# A nanobody against ribosomal protein bL17c

The starting design is a 115-residue nanobody (VHH) modelled against the large ribosomal subunit protein bL17c. All structures and outcomes here are computational predictions, and none has been tested in the lab.

Target sequence: MNHGISGRKFGRYSGHRKSLLVNLAKELIEHEQIITTVYKAKDIRPVVEKLVTLAKRGDLHSRRRALSFFYNDEVIVSKLFDKLAPRYNQRNGGYLRIIKAGFRKGDCAPIAVIEFVDRDITAKKGRVVPNQVQSNIAE

Starting design: QVQLVESGGGLVQAGGSLRLSCAASGFTIKNEVMYWYRQAPGKEREWVAAISPRGGSTEYADSVKGRFTISRDNAKNTVYLQMNSLKPEDTAVYYCYVLLRGEYWGQGTQVTVSA

Predicted structure:
């Protein structure tokens, strides 16, 4: 089925929830390792793994389906097809790892790291000078 | 500030064992996922192992599974990598790693496995 139309069809998802899922998938594909809640990590893992498997097929139909999911974000789709798919060509599923990382202060939400199993450790290098954290000494 | 200092590397014959240590300062490892990576000459740095905060969940790269064991001692703020049945292809600089708000790497410790 061609999904070139936005997610406004008479579907069961709210636009808000779909947008959160798409944005989380983009973050994971871009940075290859993110911290989020356990629930969000478990929700996005099968989605991103299916997208990697889709990209491994490499045909135009597969690319159109990925573009439809990402609202035509060609940058993310190009990375998915040109970098991630070849990287995992010899692996049948299991491209992502979730490691539970305790609880967030305040609301006690359970936190996890979700990451690609053979991630590119340079994917984050264009980002920034980070602040100190964890010991609460970071100002 | 946040620091990771690896130690325990050295020269060892194939089939031998080494135990690496990663002493952390500037944060407590108690609540963090801790990692080991390695970088062989001329190759990209690759993931080796990870351990959850409680130590109940460990993960290993396929190339080291069954030979390497990651562990932690939260009282000493230290992570360990026990490496058994070492092979020449395990020769690399081994790095400790943690993801907080940013990424933090240790300086690395050299492991050399002779045939």
């Amino acid at each position: 089925m061609n999904h070139g139309i936005s997610g406004r069809k008479f579907g069961r998802y709210s636009g808000h929830r779909k947008s959160l899922l798409v944005n989380l998938a983009k973050e994971l594909i871009e940075h290859e390792q993110i911290i989020t809640t356990v629930y969000k990590a478990k929700d996005i893992r099968p989605v991103v793994e299916k997208l990697v498997t889709l990209a491994k097929r490499g045909d135009l139909h597969s690319r159109r389906r990925a573009l439809s999911f990402f609202y035509n974000d060609e940058v993310i789709v190009s990375k998915l097809f040109d970098k991630l798919a070849p990287r995992y060509n010899q692996r049948n599923g299991g491209y992502l790892r979730i490691i539970k990382a305790g609880f967030r202060k305040g609301d006690c939400a359970p936190i996890a790291v979700i990451e690609f199993v053979d991630r590119d450790i340079t994917a984050k290098k264009g980002r920034v000078v980070p602040n100190q954290v964890q010991s609460n000494i970071a100002e | 500030q946040v620091q990771l200092v690896e130690s325990g590397g050295g020269l060892v014959q194939a089939g031998g064992s080494l135990r690496l240590s990663c002493a952390a300062s500037g944060f407590t490892i108690k609540n963090e996922v801790m990692y080991w990576y390695r970088q062989a000459p001329g190759k990209e740095r690759e993931w080796v192992a990870a351990i959850s905060p409680r130590g109940g969940s460990t993960e290993y790269a396929d190339s080291v599974k069954g030979r390497f064991t990651i562990s932690r001692d939260n009282a000493k703020n230290t992570v360990y990598l026990q490496m058994n049945s070492l092979k020449p292809e395990d020769t690399a600089v081994y790095y400790c790693y943690v993801l907080l708000r940013g990424e933090y790497w240790g300086q690395g410790t050299q492991v050399t496995v002779s045939a």

Numbering runs sequentially along each chain, without an antibody scheme. Target residues are marked as such, and all others are the binder's.

The nanobody lies across the target's strands. In CDR1, V33 rests on target I99 and A101, while Y35 touches target I99 and hydrogen bonds to target E115. In CDR2, P53 meets target A101, and E59 joins framework W47 against target R97. In CDR3, L99 covers target Q33 and I35, Y97 hydrogen bonds to target Q33 and R119, and E103 forms a salt bridge with that arginine. Framework Y37, R45 and W105 gather around target I121 in a loop.

## CDR2 and the interface tyrosines

Round 1 applies S52D and P53L to the starting design, the first template (the best design so far), and predicted binding goes down. L53 reaches target K100 as well as A101, D52 only grazes target I99, and the pose shifts. Either the bulk or the new charge could be responsible.

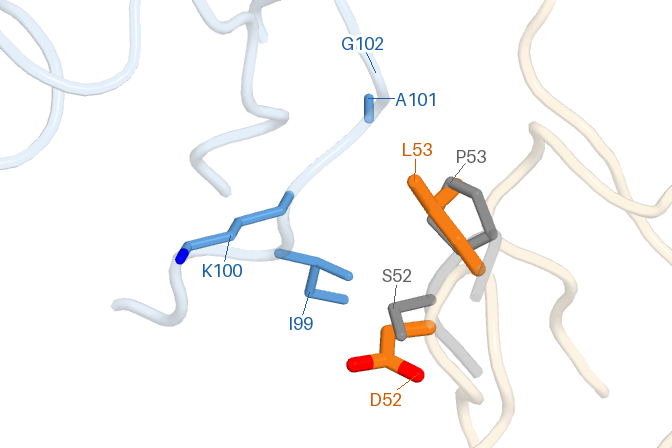
S52D and P53L near target I99, K100 and A101, with old side chains in gray, new ones in orange and target residues in blue. These views use one predicted model apiece and draw its polar contacts as dashes; the description keeps to bonds found in a majority of the models.

In round 2, Y35S and Y97F render the modelled binder far less sticky, with no reliable pose. Serine is probably too short to reach target E115, and phenylalanine lacks the hydroxyl for bonding to target Q33 and R119. The two losses cannot be weighed separately.

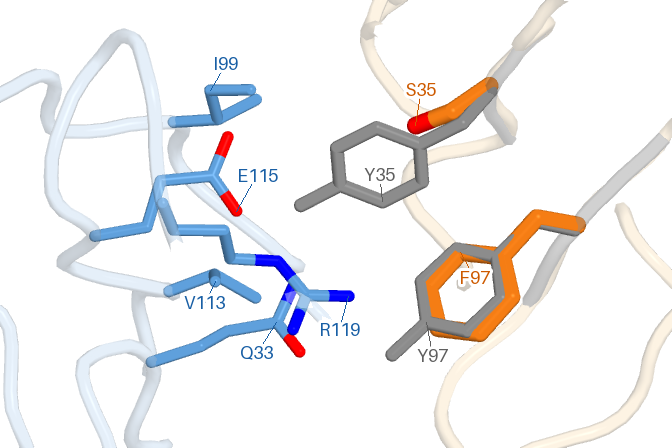
Y35S and Y97F laid onto the template's pose, near target Q33, E115 and R119.

## The edges of CDR1 and CDR3

Round 3 assesses Y104F, whose predicted binding is on par with the template's. Y104 has no steady partner, whereas F104 leans on target Q134 in a shifted pose. The new contact brings no evident benefit, so tyrosine stays.

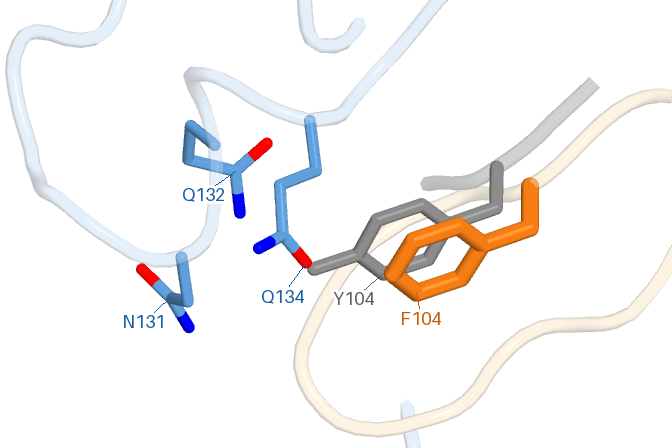
Y104F near target N131, Q132 and Q134.

Round 4 pairs E32Y with L99S, and the prediction, in short, is much worse. E32 has no lasting contact to lose, but serine removes the hydrocarbon that covers target Q33 and I35. That is a plausible cause, although the variant has no dependable pose and the tyrosine may contribute.

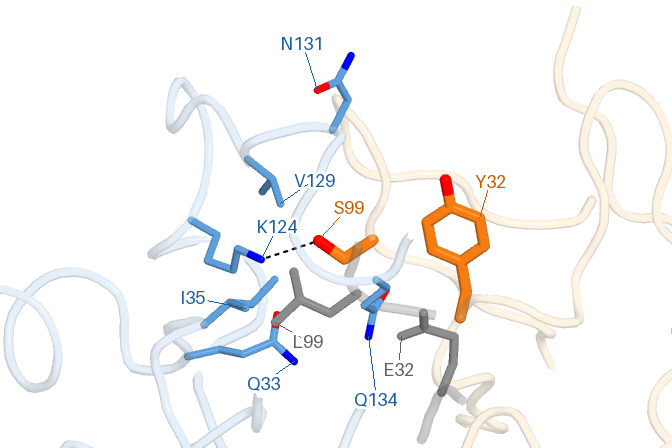
E32Y and L99S with target Q33, I35, K124 and Q134.

After G26L and E32L in round 5, the binder is expected to bind more loosely. Neither position holds the target before or after, yet the pose moves and Y97 stops packing against target Q33. The effect seems indirect, perhaps through the shape of CDR1.

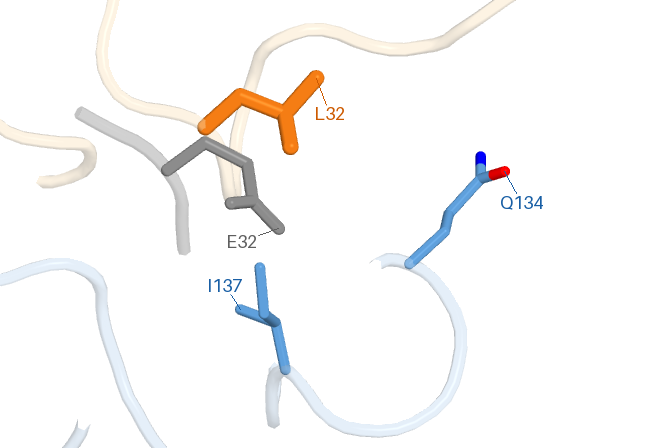
E32L near target Q134 and I137.

## The central strands and the neighbouring loop

Applied in round 6, Y35R and L100W are predicted to be highly detrimental to binding, leaving no trustworthy pose. Arginine could in principle pair with target E115, but may be a poor substitute for a ring lying against target I99. Tryptophan also adds bulk where L100 only brushes target I35 and Q134.

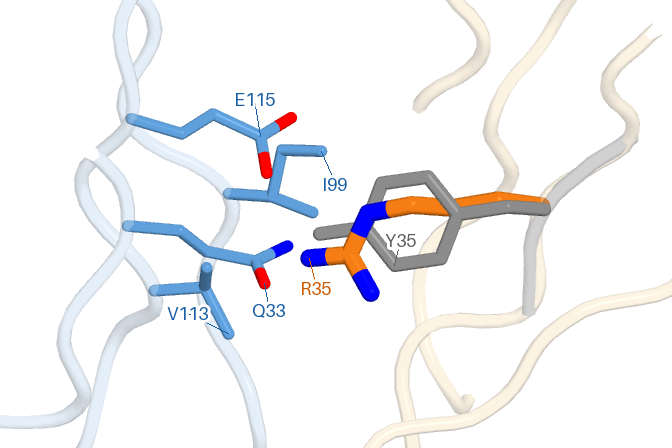
Y35R laid onto the template's pose, near target Q33, I99, V113 and E115.

When round 7 introduces L99N and E103M, predicted binding drops steeply and the binder's placement becomes uncertain. Asparagine puts a polar amide where leucine meets target I35, and methionine cannot keep the salt bridge to target R119. Either change might account for the drop.

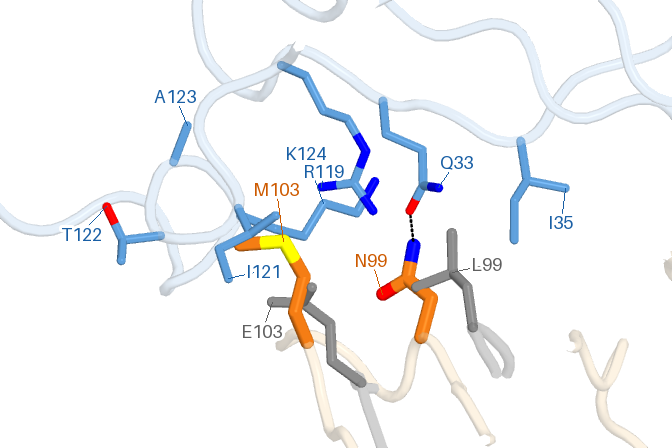
L99N and E103M near target Q33, I35, R119 and K124.

In round 8, V33F and G102W make the binder much less sticky in the model, with no settled pose. Valine's place against target I99 and A101 may be too tight for a ring. Binder G102 has no steady contact, but replacing a glycine can restrict how a loop turns.

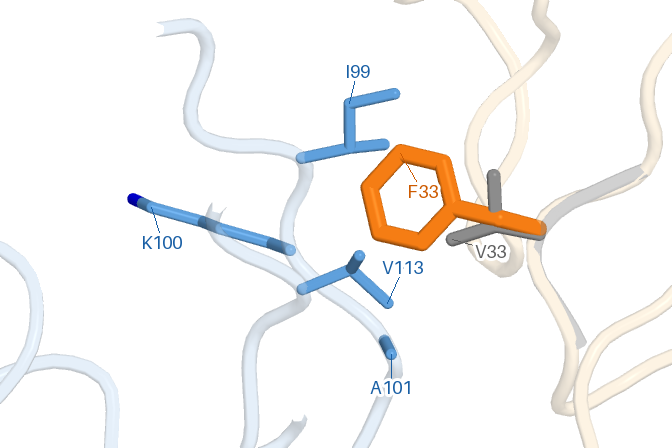
V33F laid onto the template's pose, near target I99, A101 and V113.

Round 9 examines G26L with Y35W, and computed binding is far weaker than the template's. No reliable pose emerges. Tryptophan is aromatic but larger than tyrosine and lacks its hydroxyl, so it may fit poorly beside target E115. G26L, at a position without steady contacts, could share the blame.

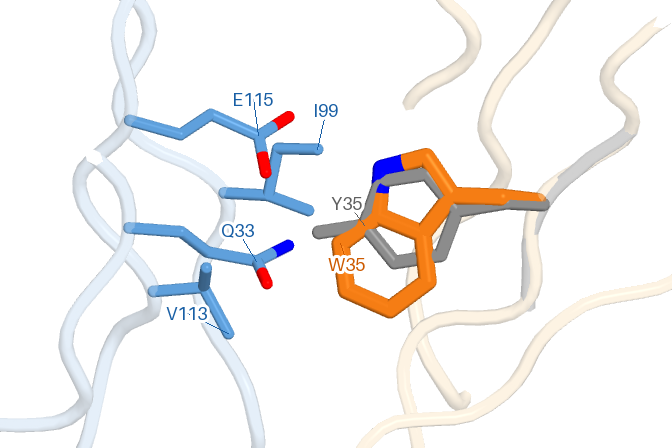
Y35W laid onto the template's pose, near target Q33, I99, V113 and E115.

## CDR3 at target Q33 and I35

Round 10 brings N31D and L99T, and in a word the prediction is better. Threonine gives up leucine's contact with target I35 but hydrogen bonds to target Q33 and K124, while L100 settles against target I35 and A101. The E103 salt bridge is lost, as is the packing of Y97 on target Q33.

Position 31 only skims target A101 in either form. The visible changes centre on T99, but this pair does not isolate its effect. Both mutations enter the template.

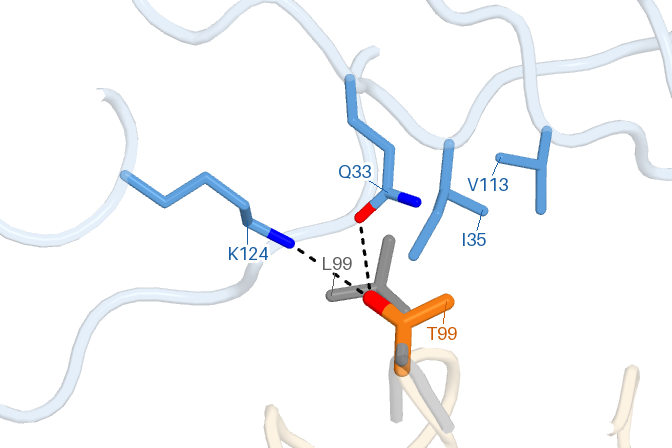
L99T near target Q33, I35, V113 and K124.

After Y35I and L100F in round 11, the binder is predicted to bind far more loosely, without a clear pose. Isoleucine cannot hydrogen bond to target E115, and phenylalanine may crowd the spot L100 now fills against target I35 and A101.

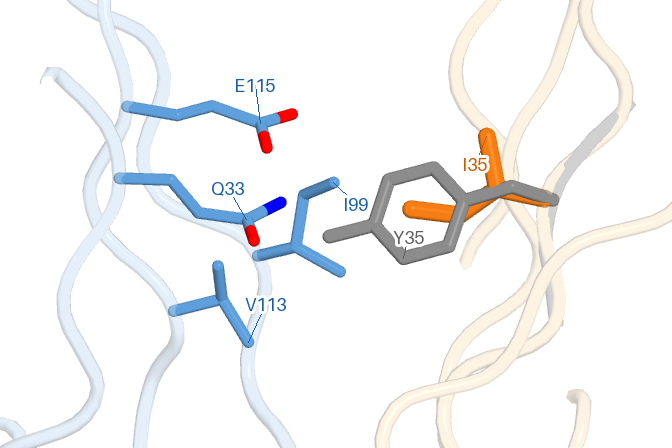
Y35I laid onto the template's pose, near target Q33, I99, V113 and E115.

In round 12, Y97F with G102L is predicted to be very harmful to binding, and no dependable pose remains. As in round 2, the hydroxyl that bonds to target Q33 and R119 is gone. The repetition suggests that it matters, though losing the binder's glycine may also hurt.

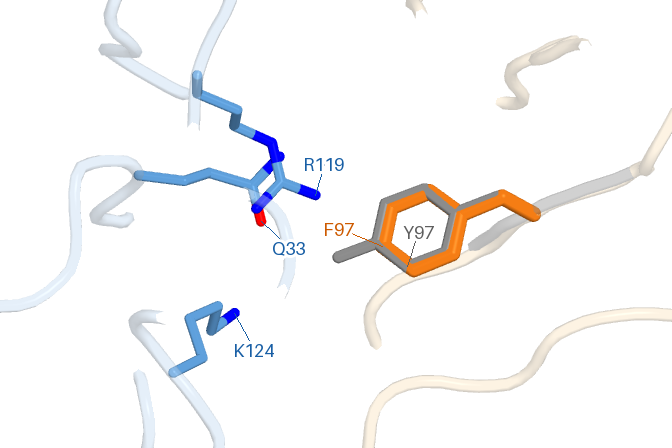
Y97F laid onto the template's pose, near target Q33, R119 and K124.

With T99V alone in round 13, predicted binding falls sharply. Valine has nearly threonine's shape, with a methyl in place of the hydroxyl. It touches target I35 but loses the hydrogen bonds to target Q33 and K124, and L100 leaves target I35 and A101. The E103 salt bridge returns without making up the difference. A side chain this short apparently needs those hydrogen bonds.

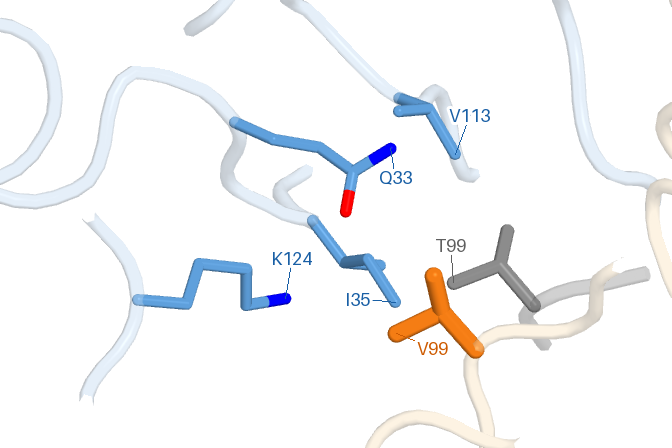
T99V near target Q33, I35, V113 and K124.

## CDR2 along target K100 to G102

In round 14, P53N leaves the modelled binder about as sticky as before. Asparagine keeps the contact with target A101 and adds a hydrogen bond to the backbone of target G102. The cost of taking the amide out of water may cancel that gain, and the template keeps proline.

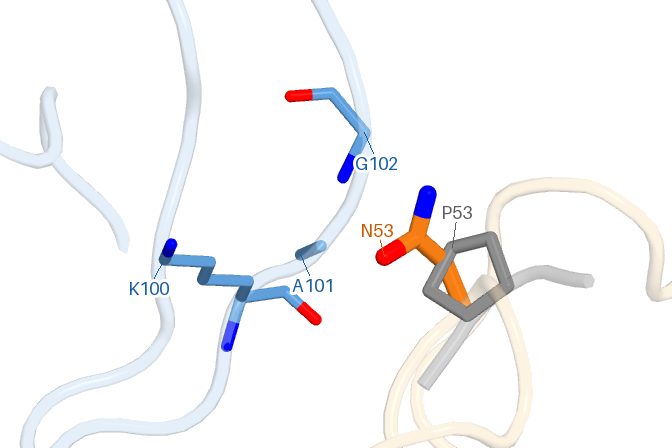
P53N near target K100, A101 and G102.

Round 15 assesses P53A, whose predicted binding is stronger than the template's. Alanine still rests on target A101, and its backbone now hydrogen bonds to the backbone of target K100. Removing the proline ring without adding bulk may let the two main chains meet, which neither asparagine nor leucine achieves. P53A is carried forward.

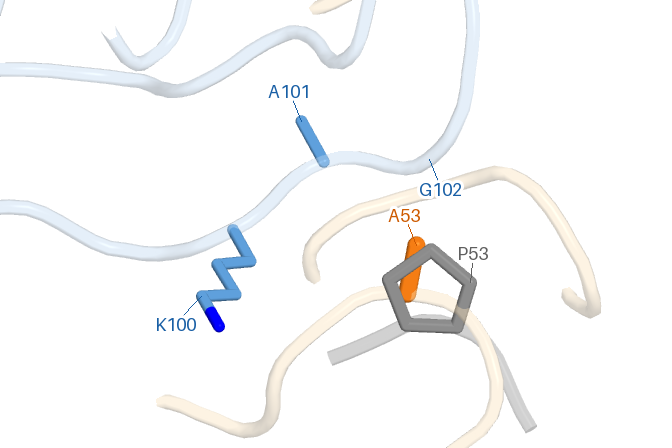
P53A near target K100, A101 and G102.

## The CDRs across the strand face

Round 16 combines R54N with T99L, and the computed verdict is better. L99 again covers target Q33 and I35, at the expense of threonine's hydrogen bonds and a backbone bond to target N136. The pose shifts, so that D31 lies against target G102 with a backbone-to-backbone hydrogen bond and V33 reaches target V113. Y35 loses its packing on target I99, and L100 comes away from target I35 and A101.

Position 54 has no steady contact either way, so contacts do not explain its role, and neither mutation can take sole credit. Both join the template.

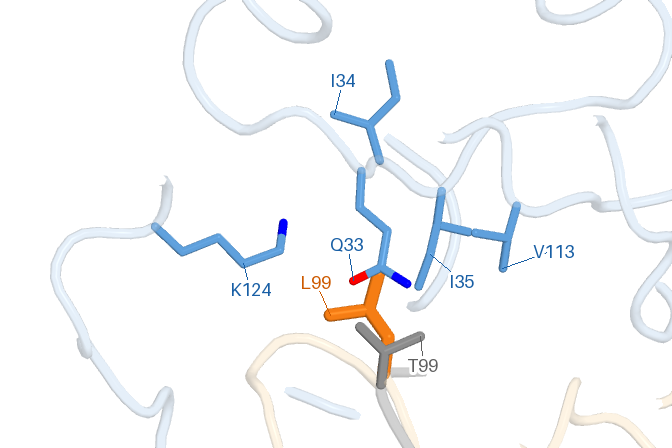
T99L near target Q33, I34, I35 and K124.

After D31N and L99T in round 17, the binder is expected to bind much as before. N31 keeps the backbone bond to target G102, which evidently needs no negative charge. T99 again hydrogen bonds to target Q33 and K124, and L100 returns to target I35 and A101. The two arrangements seem comparable, and the template is unchanged.

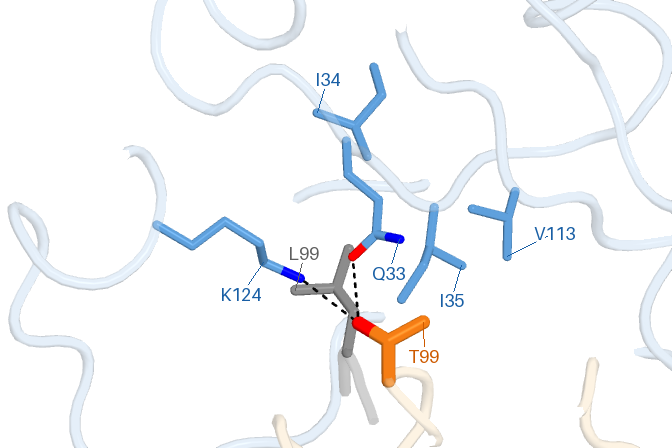
L99T near target Q33, I34, I35 and K124.

## The whole interface

The best design comes from round 16 and differs from the start by N31D, P53A and R54N, with leucine restored at position 99. It is predicted to bind far better than the starting design, and its interface is modelled with confidence.

Final design: QVQLVESGGGLVQAGGSLRLSCAASGFTIKDEVMYWYRQAPGKEREWVAAISANGGSTEYADSVKGRFTISRDNAKNTVYLQMNSLKPEDTAVYYCYVLLRGEYWGQGTQVTVSA

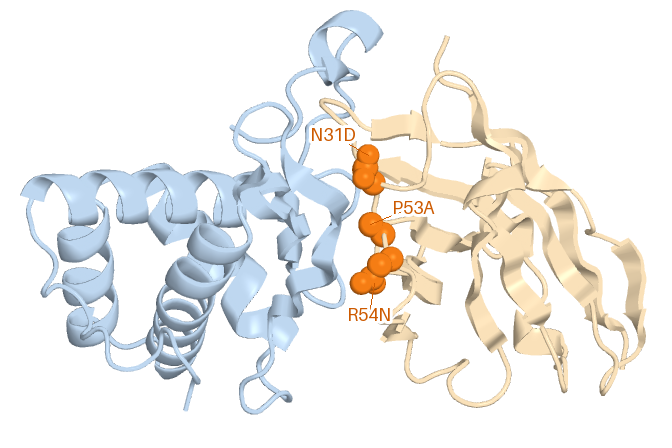
The final complex, with the target in pale blue, the binder in pale orange and the side chains changed from the start as orange spheres.

The predictions favor tyrosines at 35 and 97, hydrogen bonding to target Q33 and to target E115 and R119, respectively. Every variant replacing either fares far worse, though always alongside a second mutation. At the target's loop, the best design keeps E103 paired with target R119, and Y37, R45 and W105 around target I121. These framework residues are never varied, nor is W47 on target R97.

Along the strands, the predictions favor compact side chains and backbone pairing: valine at 33, alanine at 53 beside target K100, and aspartate or asparagine at 31 beside target G102. Position 99 appears to need a hold on target Q33, through either leucine's reach or threonine's hydroxyl. Valine offers neither, and serine and asparagine fare badly in the pairs tested, so polarity alone may not suffice. The predictions also argue against large aromatics at binder positions 33, 100 and 102, although that evidence likewise comes from paired mutations.